The target is a DUF6705 family protein from Chryseobacterium.

Target sequence: MKKILIIELLDYVGTWNNKIITITFKKITNKYDTTFKHYRDYLIGKFIVKDSNGNILFDNTNLSDDQAKIEGVSFRKYGTKYSLIYIDPDLCHMTGSARISFTDATKTKLEWKYSQDNDWVENECFYHGLPYSQRPEPLPSNIILTRQ

Starting minibinder: RRRRRMRRRLERYLDIFERIAREILEEALEAPPEERPEEFKEFVYELLYIAEILLDHFRKFFA

The predicted pose of the binder on its target:
């Protein structure tokens, strides 16, 4: 049985389209929700994306945990896959969802499958009217991430 | 115009909610049958947490 539950504070690296992403996952434990009177454990994610020359394209690694742009569902006792939500207020509330799973028992490689909602953006959005190929692409759609 | 913006944003969040709800239901059904009632309770809490996240961002977008 493959479990995502073991990620505590780890960096994962991957490449796509001549870009390099480092995603740092952190496990949040025993978060109490006063509305639901319920505890949960979940992952958050922060990332930095660089081009092949090392220029920083996106960097949210300095955000507080409460402001993390990637937030996962509660950890489950069973199951081999794990769902995450991405919402980026700095990219006109660009949104999407990811599903991750370990590729094997070594737990050194994560399959990352991300679906970005290609949706209408407001006229005030800085990339409004750009073709999709010219819009920000902060996250890859389908890659293997390698634990560092 | 404001009403159209709100409808489009809500539709986006509903699509994400539905996708993730299906995903976490699939994971809940991997539990052994004798443990599924408890996993279903956790599934309900997960749906509530996802809704809370999306609604919080929805409010901030239109604040």
């Amino acid at each position: 049985m493959k479990k995502i539950l073991i990620i505590e504070l780890l960096d994962y690296v991957g490449t796509w389209n001549n870009k390099i992403i480092t995603i740092t996952f952190k496990k949040i434990t025993n978060k109490y929700d006063t509305t639901f009177k319920h505890y949960r454990d979940y992952l958050i994610g922060k990332f930095i994306v660089k081009d092949s020359n090392g220029n920083i394209l996106f960097d949210n690694t300095n955000l507080s945990d409460d402001q993390a742009k990637i937030e996962g569902v509660s950890f489950r006792k069973y199951g081999t896959k794990y769902s995450l939500i991405y919402i980026d207020p700095d990219l006109c509330h660009m949104t999407g969802s990811a599903r991750i799973s370990f590729t094997d028992a070594t737990k050194t490689k994560l399959e990352w499958k991300y679906s970005q909602d290609n949706d209408w953006v407001e006229n005030e959005c800085f990339y409004h009217g750009l073709p999709y190929s010219q819009r920000p692409e902060p996250l890859p759609s389908n890659i293997i991430l390698t634990r560092q | 115009r404001r009403r159209r913006r709100m409808r489009r944003r809500l539709e986006r969040y509903l699509d994400i909610f539905e996708r993730i709800a299906r995903e976490i239901l699939e994971e809940a059904l991997e539990a052994p049958p004798e443990e599924r009632p408890e996993e279903f309770k956790e599934f309900v809490y997960e749906l509530l947490y996802i809704a809370e996240i999306l609604l919080d961002h929805f409010r901030k977008f239109f604040a």

All structures and binding outcomes here are computed predictions, with no experiment behind them.

## Variant 1: R19A and E46I

The mutations under evaluation are R19A and E46I, and the result is predicted to bind far more loosely than the starting design, our initial reference. In the binder's first helix, R19 hydrogen-bonds to target S97 and pairs with target D117. In the second, E46 forms a salt bridge with target R76. Neither replacement can keep those polar contacts, but the variant has no reliable pose to show which loss matters.

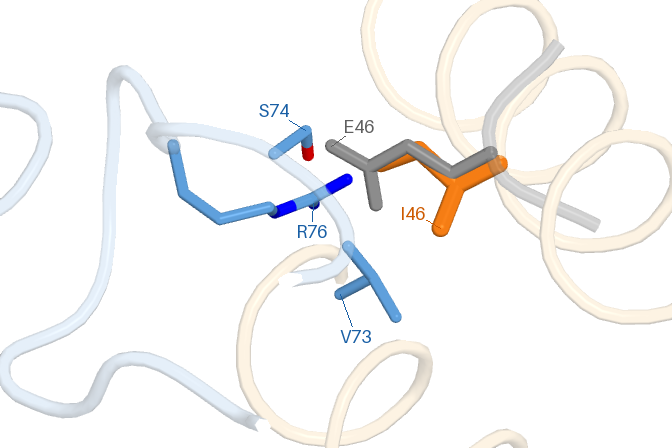
E46I beside target V73, S74 and R76, with the old side chain gray, the new one orange and target residues blue. Dashes in these pictures mark polar contacts in a single prediction; only those that persist from model to model count as bonds in the text.

## Variant 2: E46I and Y49V

Together, E46I and Y49V make the design bind worse in the prediction. On helix 2, Y49 lies against target D33, F36, H38 and R40 and hydrogen-bonds to H38, whereas the small valine touches only target R40 and V73. Binder I46 contacts target V73 and R76 without the former salt bridge. Losing the broad aromatic contact is a plausible cost, though the mutations are not separated.

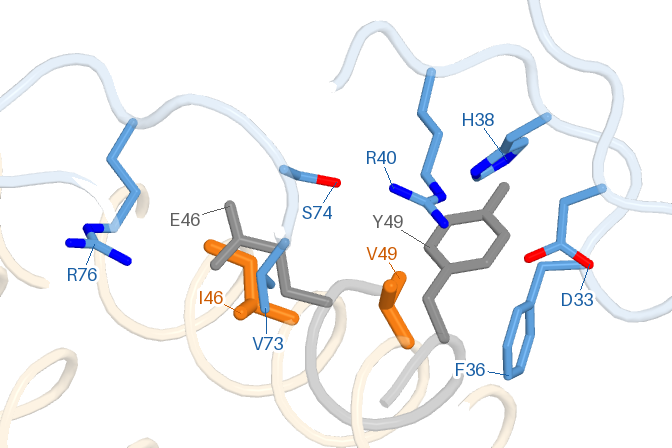
Y49V and E46I with target D33, F36, H38, R40, V73 and R76.

## Variant 3: E27Q and A31V

According to the modelling, E27Q with A31V appears to compromise binding severely. Late in helix 1, E27 pairs with target R99 and hydrogen-bonds to the backbone of target T80, while glutamine keeps only a contact with target K81. Binder loop residue 31 touches target Y78 either way, so the missing negative charge is the likelier cause.

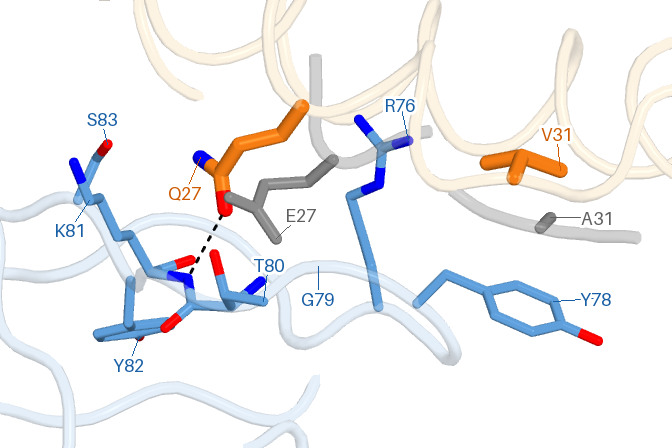
E27Q and A31V near target Y78, G79, T80 and K81.

## Variant 4: R8A and E23P

Predicted target engagement with R8A and E23P is reduced relative to the reference. Both are in helix 1. Alanine gives up the contact with target W120, and proline still touches target R99 but loses the hydrogen bonds to it and to target S83. Proline also lacks the backbone NH that a helix relies on, which may add strain.

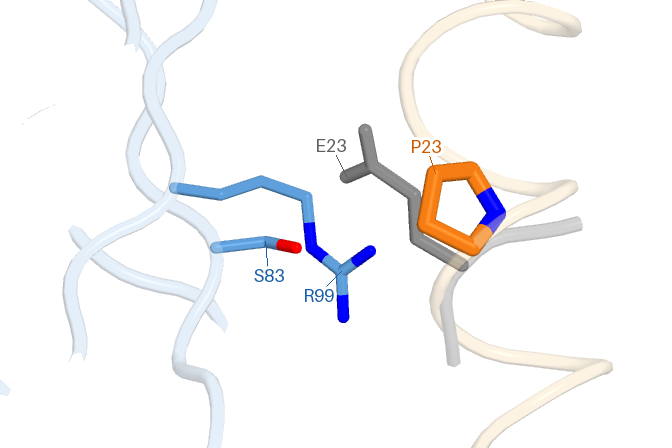
E23P beside target S83 and R99.

## Variant 5: E39D and Y49F

Here the test is E39D with Y49F, and the product is a much looser predicted binder than the reference. In helix 2, E39 engages target R76 and Y78, and Y49 hydrogen-bonds to target H38. Shortening the acid and removing the tyrosine hydroxyl could disturb both sites, but no dependable pose emerges to confirm that.

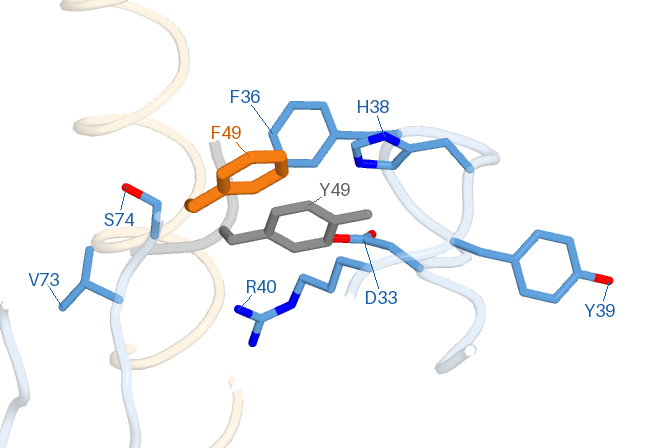
Y49F among target D33, F36, H38 and R40.

## Variant 6: E42N and Y49V

E42N and Y49V make the modelled binding worse. Binder position 42 loses its hydrogen bond to target H38, and V49 again touches only target R40 and V73. The pose shifts, and helix 1 loses contacts with target W120, H93 and S97. Both mutations withdraw from target H38, suggesting that this patch helps hold the binder in place.

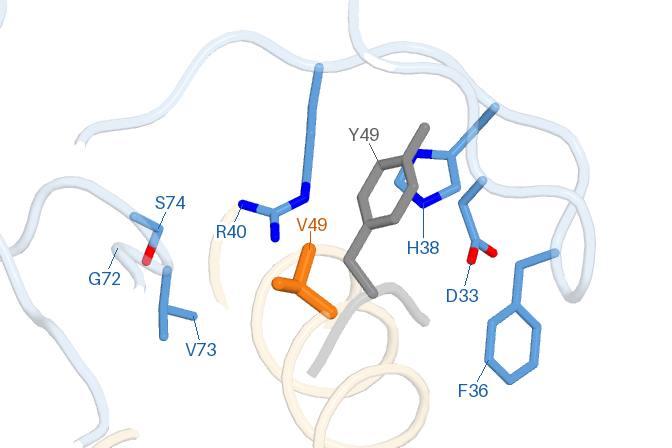
Y49V with target F36, H38, R40 and V73.

## Variant 7: I24E and I50T

By the calculation, I24E with I50T appears to boost binding. On helix 1, I24 simply rests against target V73, whereas glutamate makes a salt bridge and a backbone hydrogen bond with target R76, plus a hydrogen bond to target S83. On helix 2, T50 only grazes target V73 and I85, where isoleucine was packed. The new polar network probably outweighs the lost hydrophobic contact. Both mutations carry forward into the new reference.

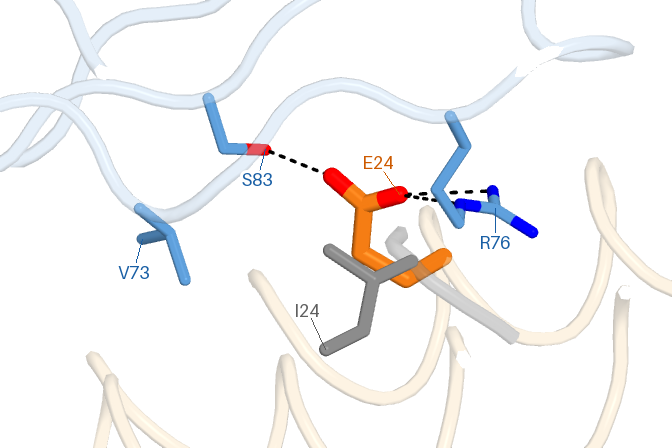
I24E beside target V73, R76 and S83.

## Variant 8: Y13Q and E39I

The computed effect of Y13Q and E39I is a large drop in target engagement. Binder Y13 has only a marginal contact with target T95 to lose. Binder E39, however, pairs with target R76 and hydrogen-bonds to the backbone of target K77 and Y78, and isoleucine retains just the packing against Y78. That target loop seems to need a polar partner here.

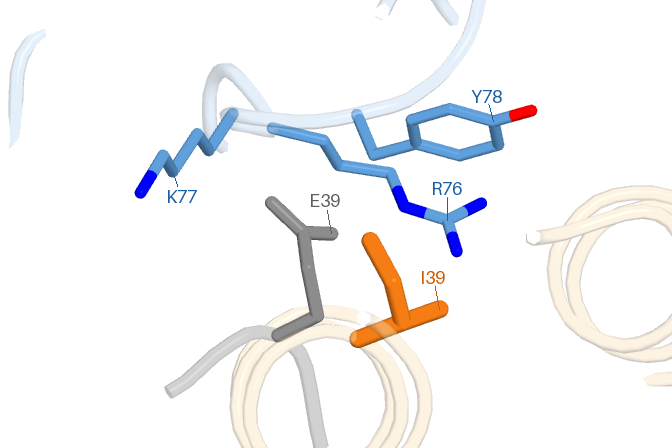
E39I next to target R76, K77 and Y78.

## Variant 9: A31E and F61L

With A31E and F61L under evaluation, the design is expected to bind far more loosely than the reference. Binder A31 sits against target Y78, and F61, at the end of helix 2, against target H93. Adding charge at one ring contact and shrinking the other could both hurt, but the pose is too uncertain to tell.

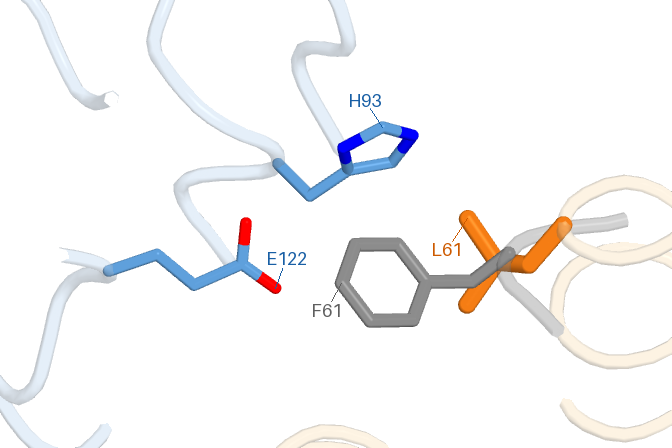
F61L with target H93 and E122.

## Variant 10: R12S and E46I

R12S and E46I make the design a better predicted binder. In the reference, R12 only leans on target D117, while the short serine hydrogen-bonds to it. Binder I46 gives up a salt bridge to target R76 but packs across target V73, S74 and R76.

E46I also appears in variants 1 and 2, which lose, so context matters. One possibility is that binder E24 now supplies the charge that target R76 needs, freeing position 46 to be hydrophobic. The serine could equally be responsible. Both mutations join the reference.

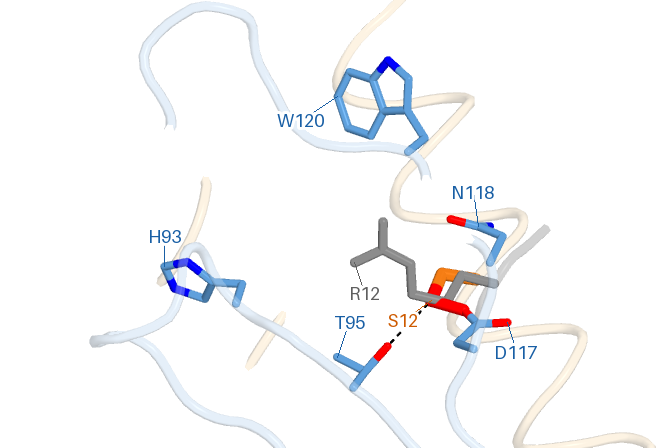
R12S near target T95, D117, N118 and W120.

## Variant 11: E24F and E52Q

In the model, E24F with E52Q appears to weaken binding greatly. Binder F24 packs against target V73, R76 and S83 but cannot reproduce the glutamate's salt bridge or hydrogen bonds. On helix 2, Q52 turns a like-charge approach to target D33 into a hydrogen bond, which looks helpful. That points to the loss of E24 as the likely problem.

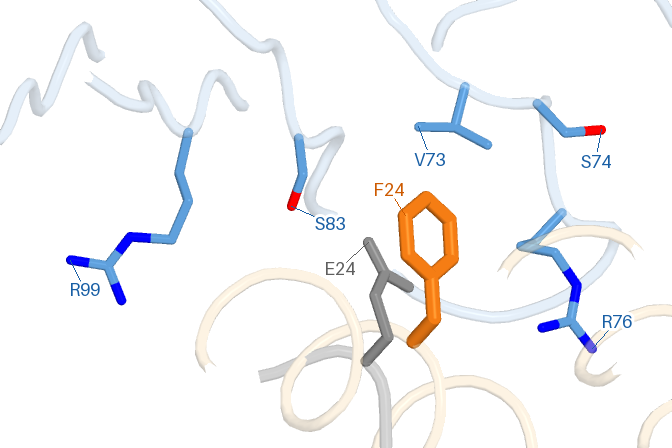
E24F among target V73, R76, S83 and R99.

## Variant 12: I16A and E23I

With I16A and E23I, predicted engagement falls below that of the reference. Binder I16 covers target T95 and G96, while alanine touches target T95 and D117. Position 23 loses its salt bridge to target R99, leaving only glancing contacts. The pose shifts and the start of helix 1 leaves target W120, so these mid-helix residues may help set the helix's register.

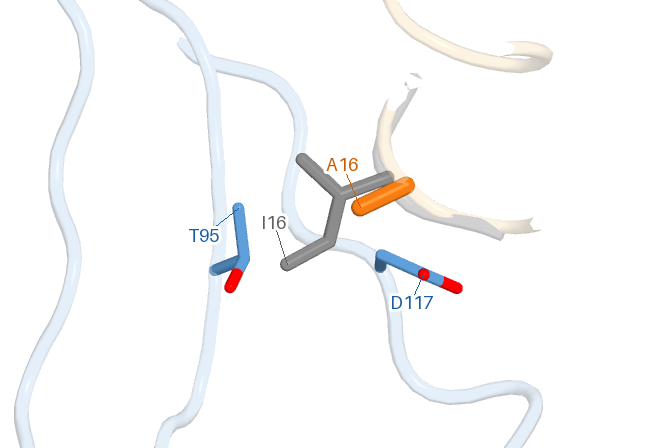
I16A by target T95 and D117, with the old binder laid onto the new pose.

## Variant 13: R19Q and F43K

This variant tests R19Q and F43K, and it is computed to be a far looser binder. Binder Q19 keeps the hydrogen bond to target S97 but loses the packing on target S115. On helix 2, K43 puts a positive charge near target R76, which the phenylalanine only brushes. Repulsion is a reasonable suspect, and removing a large hydrophobic residue might also unsettle the binder's own fold.

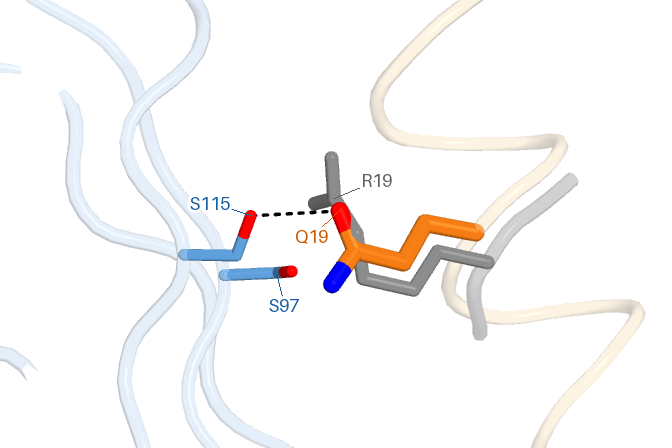
R19Q beside target S97 and S115.

## Variant 14: A28E and E52Y

A28E and E52Y leave the design binding worse in the prediction. Binder residue 28, late in helix 1, hardly reaches target R76 in either form. Binder Y52 keeps the contact with target F36 and removes a like charge near target D33. These contacts do not explain the decline.

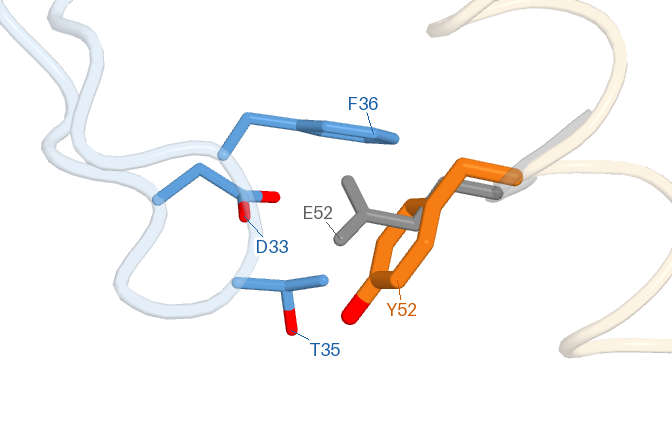
E52Y with target D33, T35 and F36.

## Variant 15: I16F and I46K

Going by the prediction, I16F with I46K appears to damage binding badly. Binder F16 spreads onto target I85 and D117, while nearby binder S12 loses its hydrogen bond to D117. Binder K46 still touches target V73 and S74 but no longer R76. The ring may crowd helix 1, and lysine is probably a poor neighbour for that arginine.

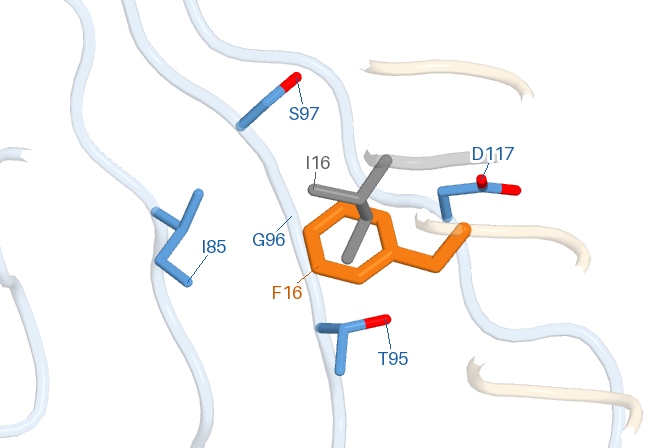
I16F among target I85, T95, G96 and D117.

## Variant 16: I20F and E35V

The modelled effect of I20F and E35V is sharply reduced engagement. On helix 1, F20 keeps the contacts with target I85 and S97 and adds S83. On helix 2, V35 touches target Y78, as the glutamate does. Binder R9 and Y13 lose contacts with target H93 and I87, perhaps because the larger ring nudges their helix, but the local contacts offer no clear cause.

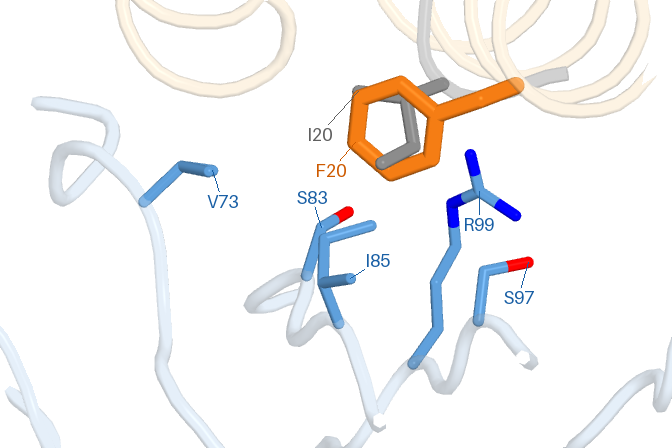
I20F near target S83, I85 and S97.

## Variant 17: D15R and E27D

The pair being evaluated is D15R and E27D, and the result is predicted to bind more tightly than the reference. Binder D15 places an acid near target D117, whereas arginine forms salt bridges with both target D117 and D119. Further along helix 1, D27 loses the hydrogen bond to the backbone of target T80 but pairs with target R76 as well as R99. Both mutations improve the charge match, so either could contribute, and both enter the reference.

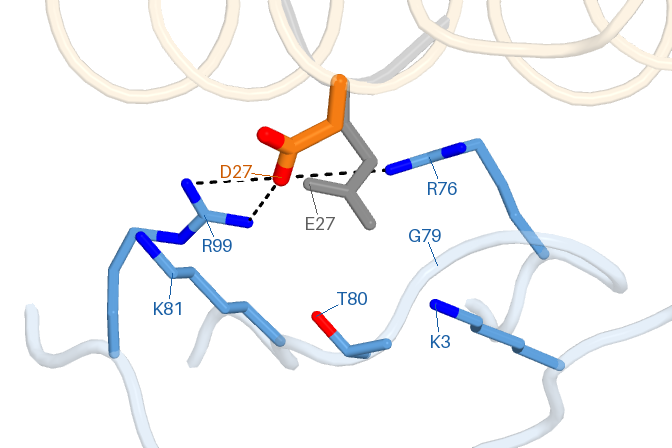
E27D with target R76, T80, K81 and R99.

## Variant 18: E24Q and E42D

E24Q and E42D make the expected binding much worse. Binder Q24 still hydrogen-bonds to target R76 and S83, but its salt bridges to target R76 and R99 are gone, as is the one from binder D27 to R99. The shorter D42 loses steady contact with target R76 and K77. Hydrogen bonds alone may not replace the charge at 24, although the lost reach at 42 could matter too.

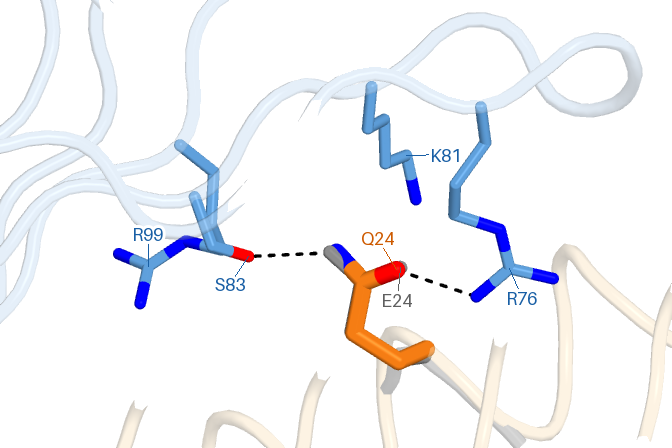
E24Q beside target R76, S83 and R99.

## Variant 19: I16T and Y49V

As modelled, I16T with Y49V appears to compromise binding. Binder T16 trades packing on target T95, G96 and S97 for a hydrogen bond to target D117, while binder S12 loses its hydrogen bond and R15 its salt bridge to that residue. The threonine may be competing with its neighbours. Binder V49 once more abandons target D33, F36 and H38.

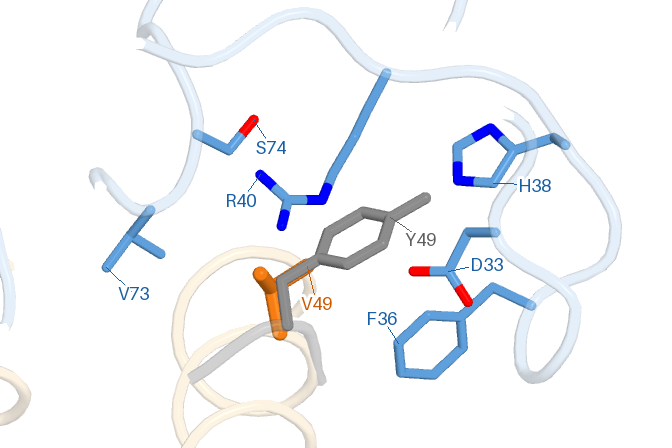
Y49V near target D33, F36, H38, R40 and V73.

## The best design and what the predictions favor

The best design is variant 17, which carries R12S, D15R, I24E, E27D, E46I and I50T. It is predicted to bind far better than the start, with a confidently modelled interface.

Final sequence: RRRRRMRRRLESYLRIFERIAREELEDALEAPPEERPEEFKEFVYILLYTAEILLDHFRKFFA

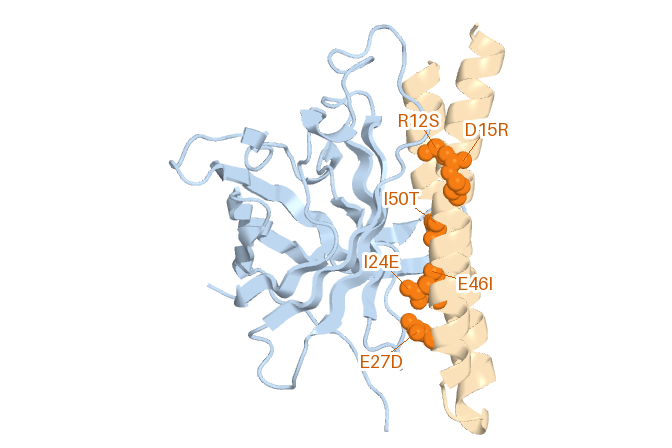
The whole final complex, with the target pale blue, the binder pale orange and side chains that differ from the start as orange spheres.

Every variant changes two residues, so preferences at single positions are inferences. The clearest is for charge matching. The predictions favor acids at binder positions 23, 24, 27 and 39 around target R76 and R99, particularly glutamate at 24, which also reaches target S83. Opposite the target's acidic D117 and D119, they favor arginine at 15 and a small hydrogen-bond donor at 12.

Between those charged regions, they favor isoleucines at binder 16 and 20 against the target's strands, with R19 bonding to target S97 and S115. On helix 2, isoleucine suits position 46 in the company of S12 and E24, and threonine is accepted at 50. Full-length glutamates are preferred at 39 and 42, and tyrosine at 49 covers the target's F36 and H38 patch.

The predictions argue against neutralizing the binder's acids at 23, 24, 27 or 39, placing lysine near target R76, putting proline in helix 1, or replacing Y49. Variants with phenylalanine at 16, 20 or 24 all fare far worse, so the predictions favor matching the target's local charge and shape over adding bulk.